The target is the DNA starvation/stationary phase protection protein, from the Terrabacteria group.

Target sequence: MLESKLNNLLSDYVVLSHKTQNFHWYVKGTGFFAAHAALETLYDQTFDTIDEIAEQILMVGGKPVASLAEFAKLASIEEAPAQYIEPIEAYGILKADYEKVLAEVKDVKAAAEEAGVDLIAGAMDELIASLSKSVWMLSQSLL

Starting nanobody, the binder, numbered in sequence along its chain: DVQLQASGGGSVQAGGSLRLSCVASQNILKFKVLGWYRQVPGSQRERVALIVDDTLIYAGSVEGRFTISRDNAKNSIYLQMNNLKPEDSAVYYCRAIGSGFYWGQGTQVTVSS

Predicted complex (target, then binder):
Amino acid sequence: MLESKLNNLLSDYVVLSHKTQNFHWYVKGTGFFAAHAALETLYDQTFDTIDEIAEQILMVGGKPVASLAEFAKLASIEEAPAQYIEPIEAYGILKADYEKVLAEVKDVKAAAEEAGVDLIAGAMDELIASLSKSVWMLSQSLL
Amino acid sequence: DVQLQASGGGSVQAGGSLRLSCVASQNILKFKVLGWYRQVPGSQRERVALIVDDTLIYAGSVEGRFTISRDNAKNSIYLQMNNLKPEDSAVYYCRAIGSGFYWGQGTQVTVSS
């Protein structure tokens, strides 16, 4: 149902935000300065979105998952190990992760429309726009 | 744990060709980044070619001469190296990145002038 999809999405944002921060810490090599800054921008954006999703769940009478253990259990985004990584490798992984979350947001939007929950459907449109931009930028970094 | 076994190295004269193979112990569809790096003694490993999802990425020094490919049924990735130059001499390592990050054991490529 819509609440469980929203909690899955919330959990994916939590894991994705921290994974991107992990890459910000562990990125090395050619292009380090640009990658270090770009990864910070990306994790800041995803981190801010966590709060927005959790509050939207509350606003529609739902109950957001709120523990790290539960986020890790529900997320489909896989964590990364604590190991050094080249910028282009990190961008490749994140592009795939962002595409997965983008597809998930579109699925949440469809469920919200079916349930008549305009608040959530509208919020998903904003996430689609931001994720599509991030996917485009990550795609450009791989060319 | 994932094991990557690289093979196909050897000695060739400049202008020759070699094909490297890397066989994974697990399903390579689990990895979003697959590829080849190389290392000359005393230097850092350098990127040669990557497959990122379906995008192929080459170092400028090998573009047009090297081709990376994959065979999902054989859990293998390949590097076709044509028009080899002495500066291509290195140990070549395969790389797989997903929820874990893995290196293969290297295979030596030596190109004599």

Every structure and every binding effect described here is computed, not measured, and would need experiments to confirm it.

## Trial 1: V33R, D53G and I57L

The starting nanobody is our first reference. In CDR1, Val33 rests against target Glu89. In CDR2, Asp53 sits close to target Glu99, two negative charges near each other, while Ile57 touches target Ile88 and Leu142. This trial changes all three: V33R, D53G and I57L.

Predicted affinity falls sharply, and the reference stays as it is. The model finds no dependable placement for the variant, so there are no new contacts to describe. With three changes made together, the fall can't be assigned to any one of them.

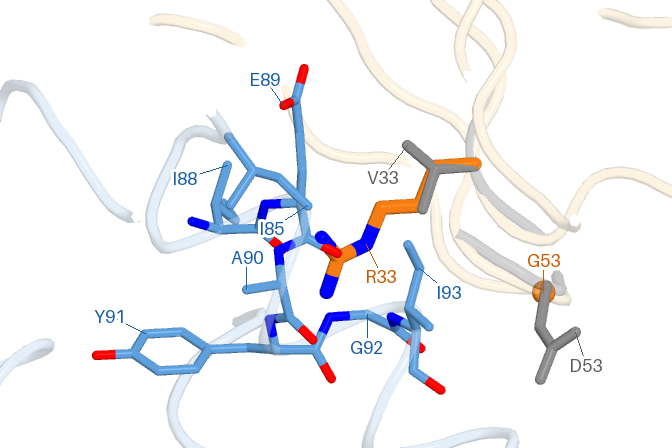
V33R and D53G near target residues Glu89 and Gly92, with the old side chains in gray, the new ones in orange and the target's in blue, the variant being laid onto the earlier pose. Throughout, dashed lines are the polar contacts of just the one model drawn; the discussion ignores those that don't recur across predictions.

## Trial 2: D53W

Now Asp53 in CDR2 changes alone, to tryptophan. In the reference it faces target Glu99, like charge against like charge. D53W removes that negative charge and puts a large aromatic ring in its place.

The change is disfavored by the calculation, plainly though not drastically, and Asp53 stays. Trp53 does make contact, resting on target Ala96 and Glu99. A likely reason for the fall is that a bulky, mostly nonpolar ring is a poor partner for a charged neighbor. Touching more of the target is not, by itself, enough.

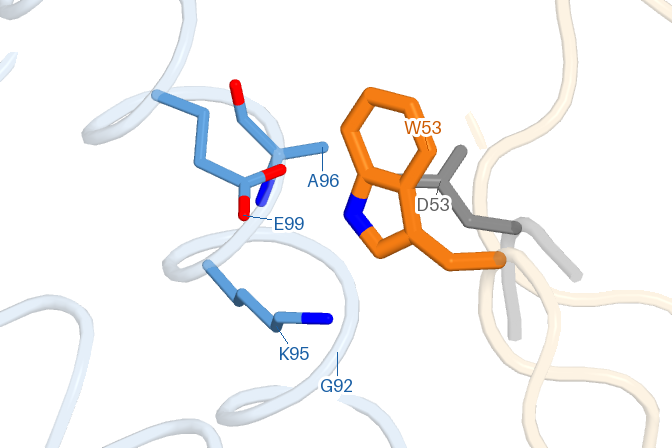
D53W beside target residues Lys95, Ala96 and Glu99.

## Trial 3: V33I

We return to CDR1. Val33 touches target Glu89, and V33I makes the side chain slightly larger while keeping it hydrophobic.

Predicted affinity is essentially unchanged, so the reference keeps valine. Ile33 still touches Glu89 and also reaches target Gly92. Elsewhere, Val52 loses its contact with target Leu142, and Ser99 loses its contact with target Glu78. The small gain may simply be offset by those losses.

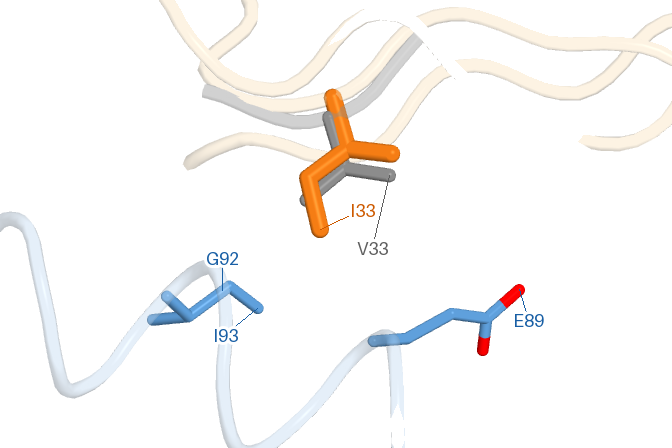
V33I with target residues Glu89 and Gly92.

## Trial 4: L50F, R95Q and G100Y

Three binder positions change here. Leu50 in CDR2 only grazes target Ile88 and Glu89. Arg95 in CDR3 forms a salt bridge with target Glu89. Gly100, also in CDR3, makes slight contact with target Pro81. The changes are L50F, R95Q and G100Y.

The set is strongly disfavored by the calculation, and none of it is carried forward. Again the variant has no trustworthy modelled position. Glutamine has no charge, so losing the salt bridge is a plausible contributor, but this trial can't separate it from the other two changes.

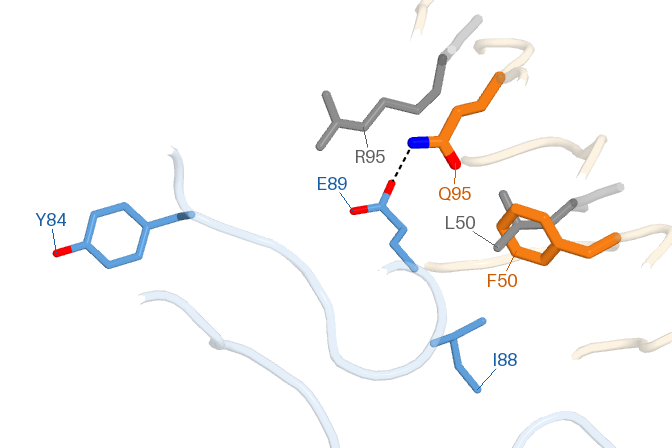
R95Q and L50F near target residues Ile88 and Glu89.

## Trial 5: R95H

This trial takes up Arg95 by itself. The reference has its salt bridge to target Glu89, and R95H substitutes a shorter side chain that is usually only partly charged.

The change is expected to reduce affinity by a large margin, so Arg95 remains. The model offers no reliable arrangement for His95. The probable reason is a weakened charge pairing with Glu89, and here no other change clouds the comparison.

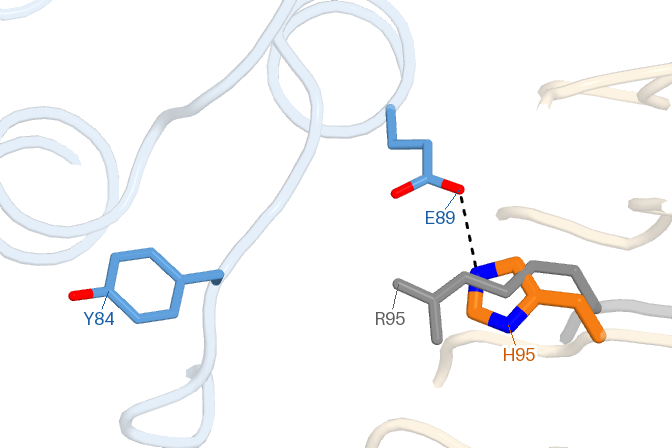
R95H facing target residues Tyr84 and Glu89.

## Trial 6: V52T, I97K and G100A

In the reference, Val52 in CDR2 touches target Gly92 and Leu142. Ile97 in CDR3 touches target Glu89 and Ile93, and Gly100 lightly meets target Pro81. The changes are V52T, I97K and G100A.

Predicted affinity drops steeply, and the reference is kept. No settled interface emerges for the variant. Two of the changes put polar or charged groups where hydrophobic side chains had been, which may hurt, but the three effects remain tangled.

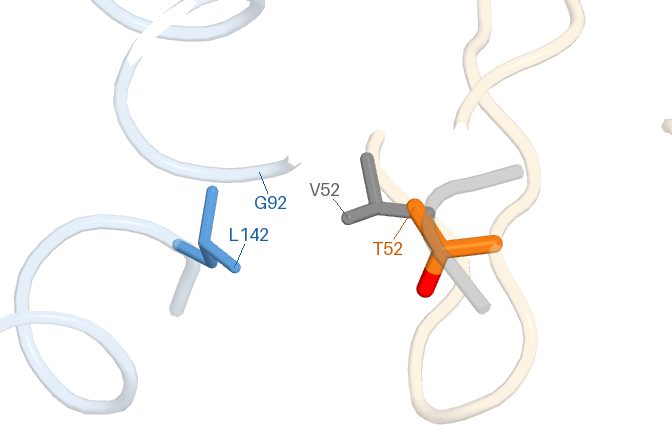
V52T near target residues Gly92 and Leu142, the variant laid onto the earlier pose.

## Trial 7: I57P, G98L and F101T

Ile57 touches target Ile88 and Leu142. Gly98 in CDR3 comes only lightly near target Ile93. Phe101, further along the same loop, lies against target Pro81, Gln83 and Ile85. This trial makes I57P, G98L and F101T.

The calculation disfavors the combination heavily, so all three original residues stay. The variant's position on the target is too uncertain to read. Threonine is much smaller than phenylalanine and has no ring, so lost contact at position 101 is one possible cause among three.

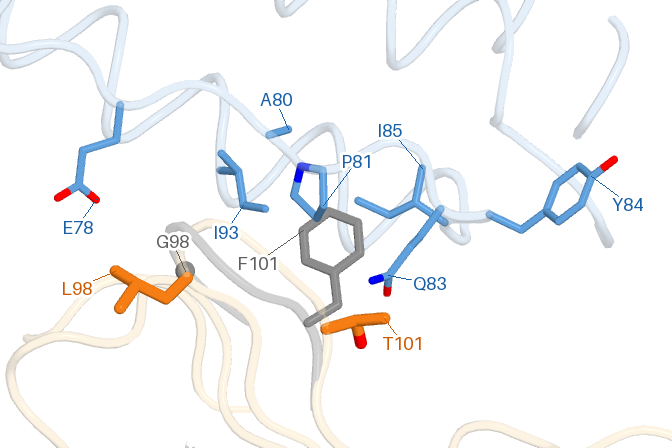
F101T and G98L near target residues Pro81, Gln83, Ile85 and Ile93, the variant laid onto the earlier pose.

## Trial 8: L50F, I57R and G100R

L50F appears again, now with I57R and G100R. In the reference, Leu50 barely meets target Ile88 and Glu89, Ile57 touches Ile88 and Leu142, and Gly100 has slight contact with Pro81.

A large fall in predicted affinity follows, and the reference does not move. Once more there is no credible pose to examine. Putting a charged arginine where Ile57 met two hydrophobic target residues is a reasonable suspect, though not an isolated one.

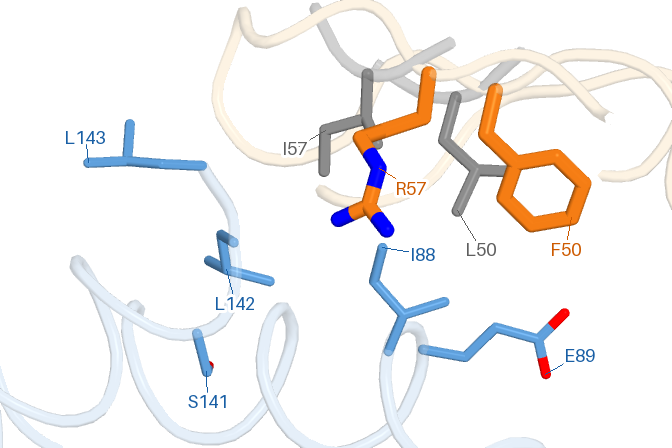
I57R and L50F near target residues Ile88, Glu89 and Leu142.

## Trial 9: K32V, S99A and F101Y

Lys32 in CDR1 rests on target Ala96. Ser99 in CDR3 touches target Glu78, and Phe101 touches Pro81, Gln83 and Ile85. The changes are K32V, S99A and F101Y.

This time predicted affinity rises, and all three changes enter the reference. Val32 keeps Ala96 and adds target Ile93. Ala99 still touches Glu78, and Tyr101 keeps all three of its predecessor's partners. The new hydrophobic contact between Val32 and Ile93 may help, but the gain belongs to the set until someone tests the changes separately.

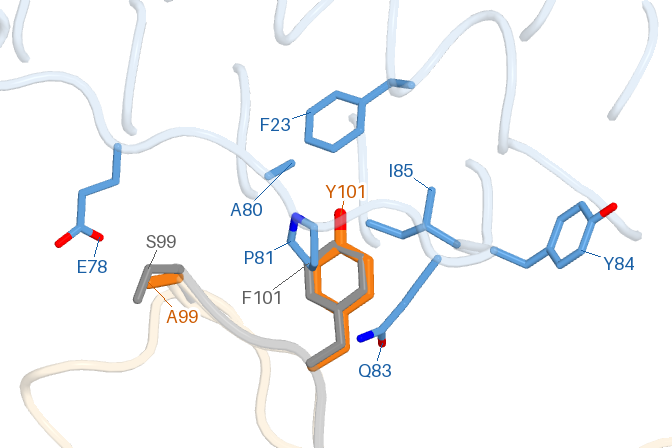
F101Y and S99A near target residues Glu78, Pro81, Gln83 and Ile85.

## Trial 10: L50G, I57L and A99Y

From the updated reference, Leu50 lightly touches target Ile88, Ile57 touches Ile88 and Leu142, and Ala99 touches Glu78. The changes are L50G, I57L and A99Y.

Together they are expected to reduce affinity greatly, so the reference stands. This variant can be read: Tyr99 touches both Glu78 and Glu79, and binder Arg47 gains a salt bridge with target Glu86. Against that, Gly50 has no lasting contact, Leu57 keeps Ile88 but not Leu142, and Val52 loses Gly92. Lost hydrophobic contact around CDR2 may outweigh the gains.

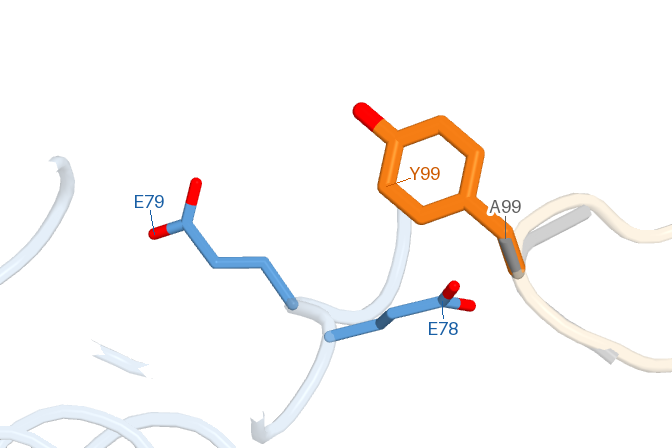
A99Y beside target residues Glu78 and Glu79.

## Trial 11: Y101N

Tyr101, now part of the reference, lies against target Pro81, Gln83 and Ile85. Y101N replaces its aromatic ring with a small polar side chain.

The calculation disfavors this single change by a wide margin, and tyrosine stays. The model can't place the variant with confidence. The likely reason is the loss of the broad ring that covers this loop of the target.

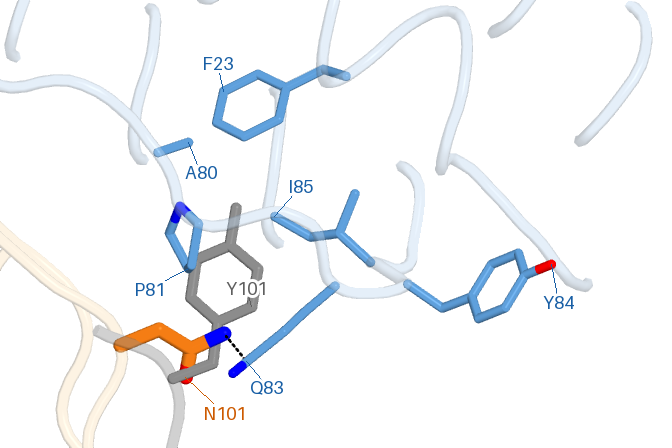
Y101N near target residues Pro81, Gln83 and Ile85.

## Trial 12: I97E

Ile97 sits in CDR3 against target Glu89 and Ile93. I97E exchanges a hydrophobic side chain for a negatively charged one.

Predicted affinity plunges, and Ile97 is retained. The variant has no dependable bound position. Glutamate here would bring a second negative charge toward Glu89 and a poor match for Ile93, which probably explains the result.

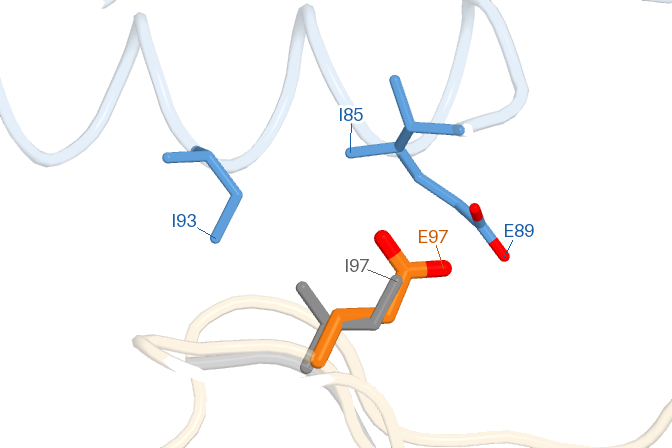
I97E near target residues Glu89 and Ile93, the variant laid onto the earlier pose.

## Trial 13: L50F, I57P and A99L

The reference has Leu50 grazing target Ile88, Ile57 touching Ile88 and Leu142, and Ala99 touching Glu78. This trial combines L50F, I57P and A99L.

The combination is strongly disfavored by the calculation, and the reference is unchanged. Phe50 now rests on Ile88, Leu99 still touches Glu78, and Val33 gains Gly92. Pro57, however, keeps no steady contact with the target. That loss may contribute, but the trial doesn't isolate it.

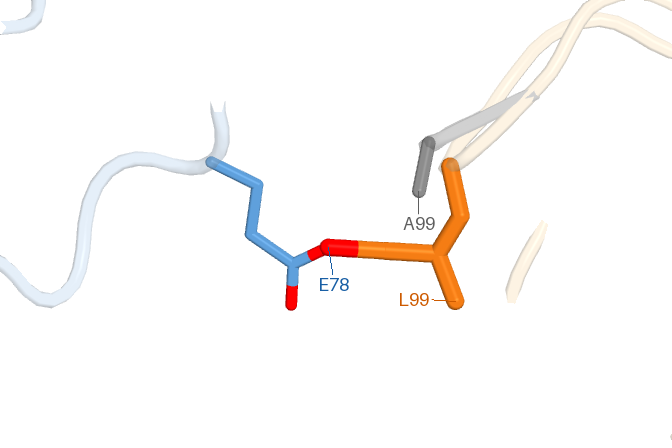
A99L beside target residue Glu78.

## Trial 14: I97V

Position 97 returns, with Ile97 still touching target Glu89 and Ile93. I97V trims the side chain slightly and keeps it hydrophobic.

The change is favored by the calculation, and Val97 joins the reference. It touches the same two target residues. Elsewhere, Tyr37 gains contact with target Glu86, while Asp53 loses a salt bridge with target Lys95. These mixed shifts don't clearly explain the improvement.

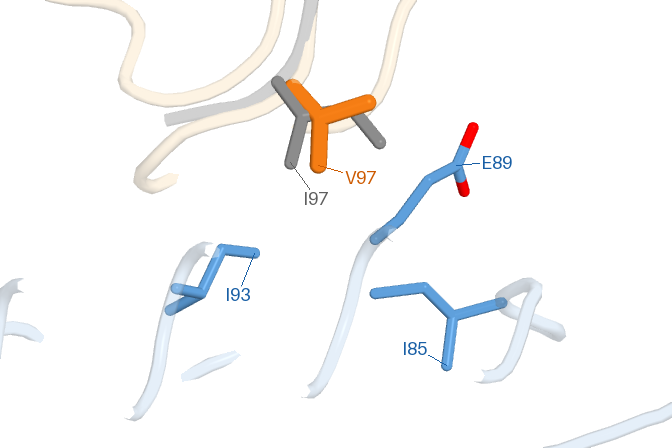
I97V with target residues Glu89 and Ile93.

## Trial 15: D53Q

Asp53 in CDR2 still has its negative charge close to target Glu99. D53Q keeps a polar side chain but removes the charge.

Predicted affinity rises again, and Gln53 is carried forward. It hydrogen-bonds to both Lys95 and Glu99 and rests on Ala96. The likely benefit is relief from the like charge combined with polar partners. Trp53 also removed the charge, yet did worse than aspartate, so neutrality alone does not seem to be enough.

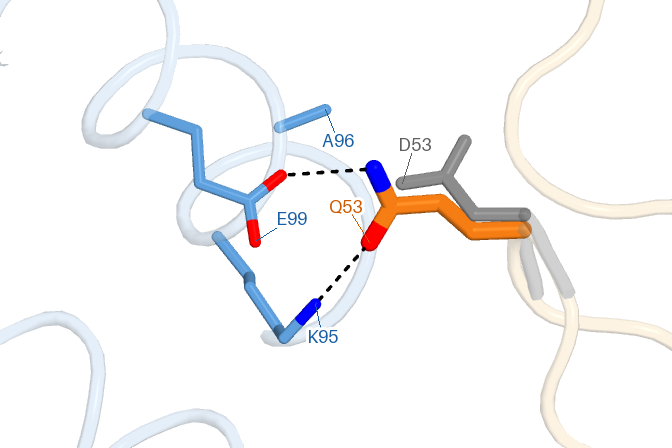
D53Q among target residues Lys95, Ala96 and Glu99.

## What this target wants from a binder

The reference after this last trial is the overall best, with predicted affinity far above that of the starting nanobody. It carries K32V, D53Q, I97V, S99A and F101Y.

Final design: DVQLQASGGGSVQAGGSLRLSCVASQNILKFVVLGWYRQVPGSQRERVALIVQDTLIYAGSVEGRFTISRDNAKNSIYLQMNNLKPEDSAVYYCRAVGAGYYWGQGTQVTVSS

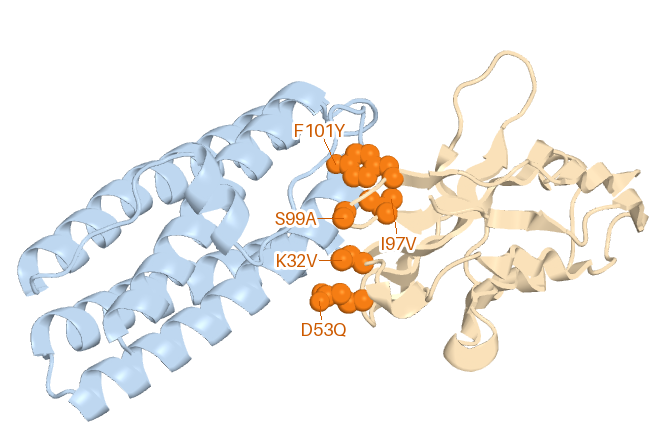
The whole final complex, with the target in pale blue, the nanobody in pale orange and the side chains that differ from the start as orange spheres.

The predictions favor a positive charge at Arg95, paired with target Glu89; histidine alone costs a great deal. Next to it, position 97 needs a compact hydrophobic side chain against Ile93. Valine does better than isoleucine, and glutamate is to be avoided. Position 101 favors an aromatic ring over Pro81, Gln83 and Ile85. Tyrosine serves well there, though its edge over phenylalanine was never tested alone.

At position 53, between Lys95 and Glu99, an uncharged polar side chain such as glutamine suits better than aspartate or a bulky tryptophan. Position 33 accepts valine or isoleucine about equally.

Other lessons are softer. Val32 and Ala99 arrived together with Tyr101, so their separate worth is unknown. Val52 and Ile57 supply hydrophobic contact to Gly92, Ile88 and Leu142, and every set that altered either one fared much worse, but always alongside other changes. The same caution covers positions 50, 98 and 100. Keeping those residues is the safer reading until each is tried alone.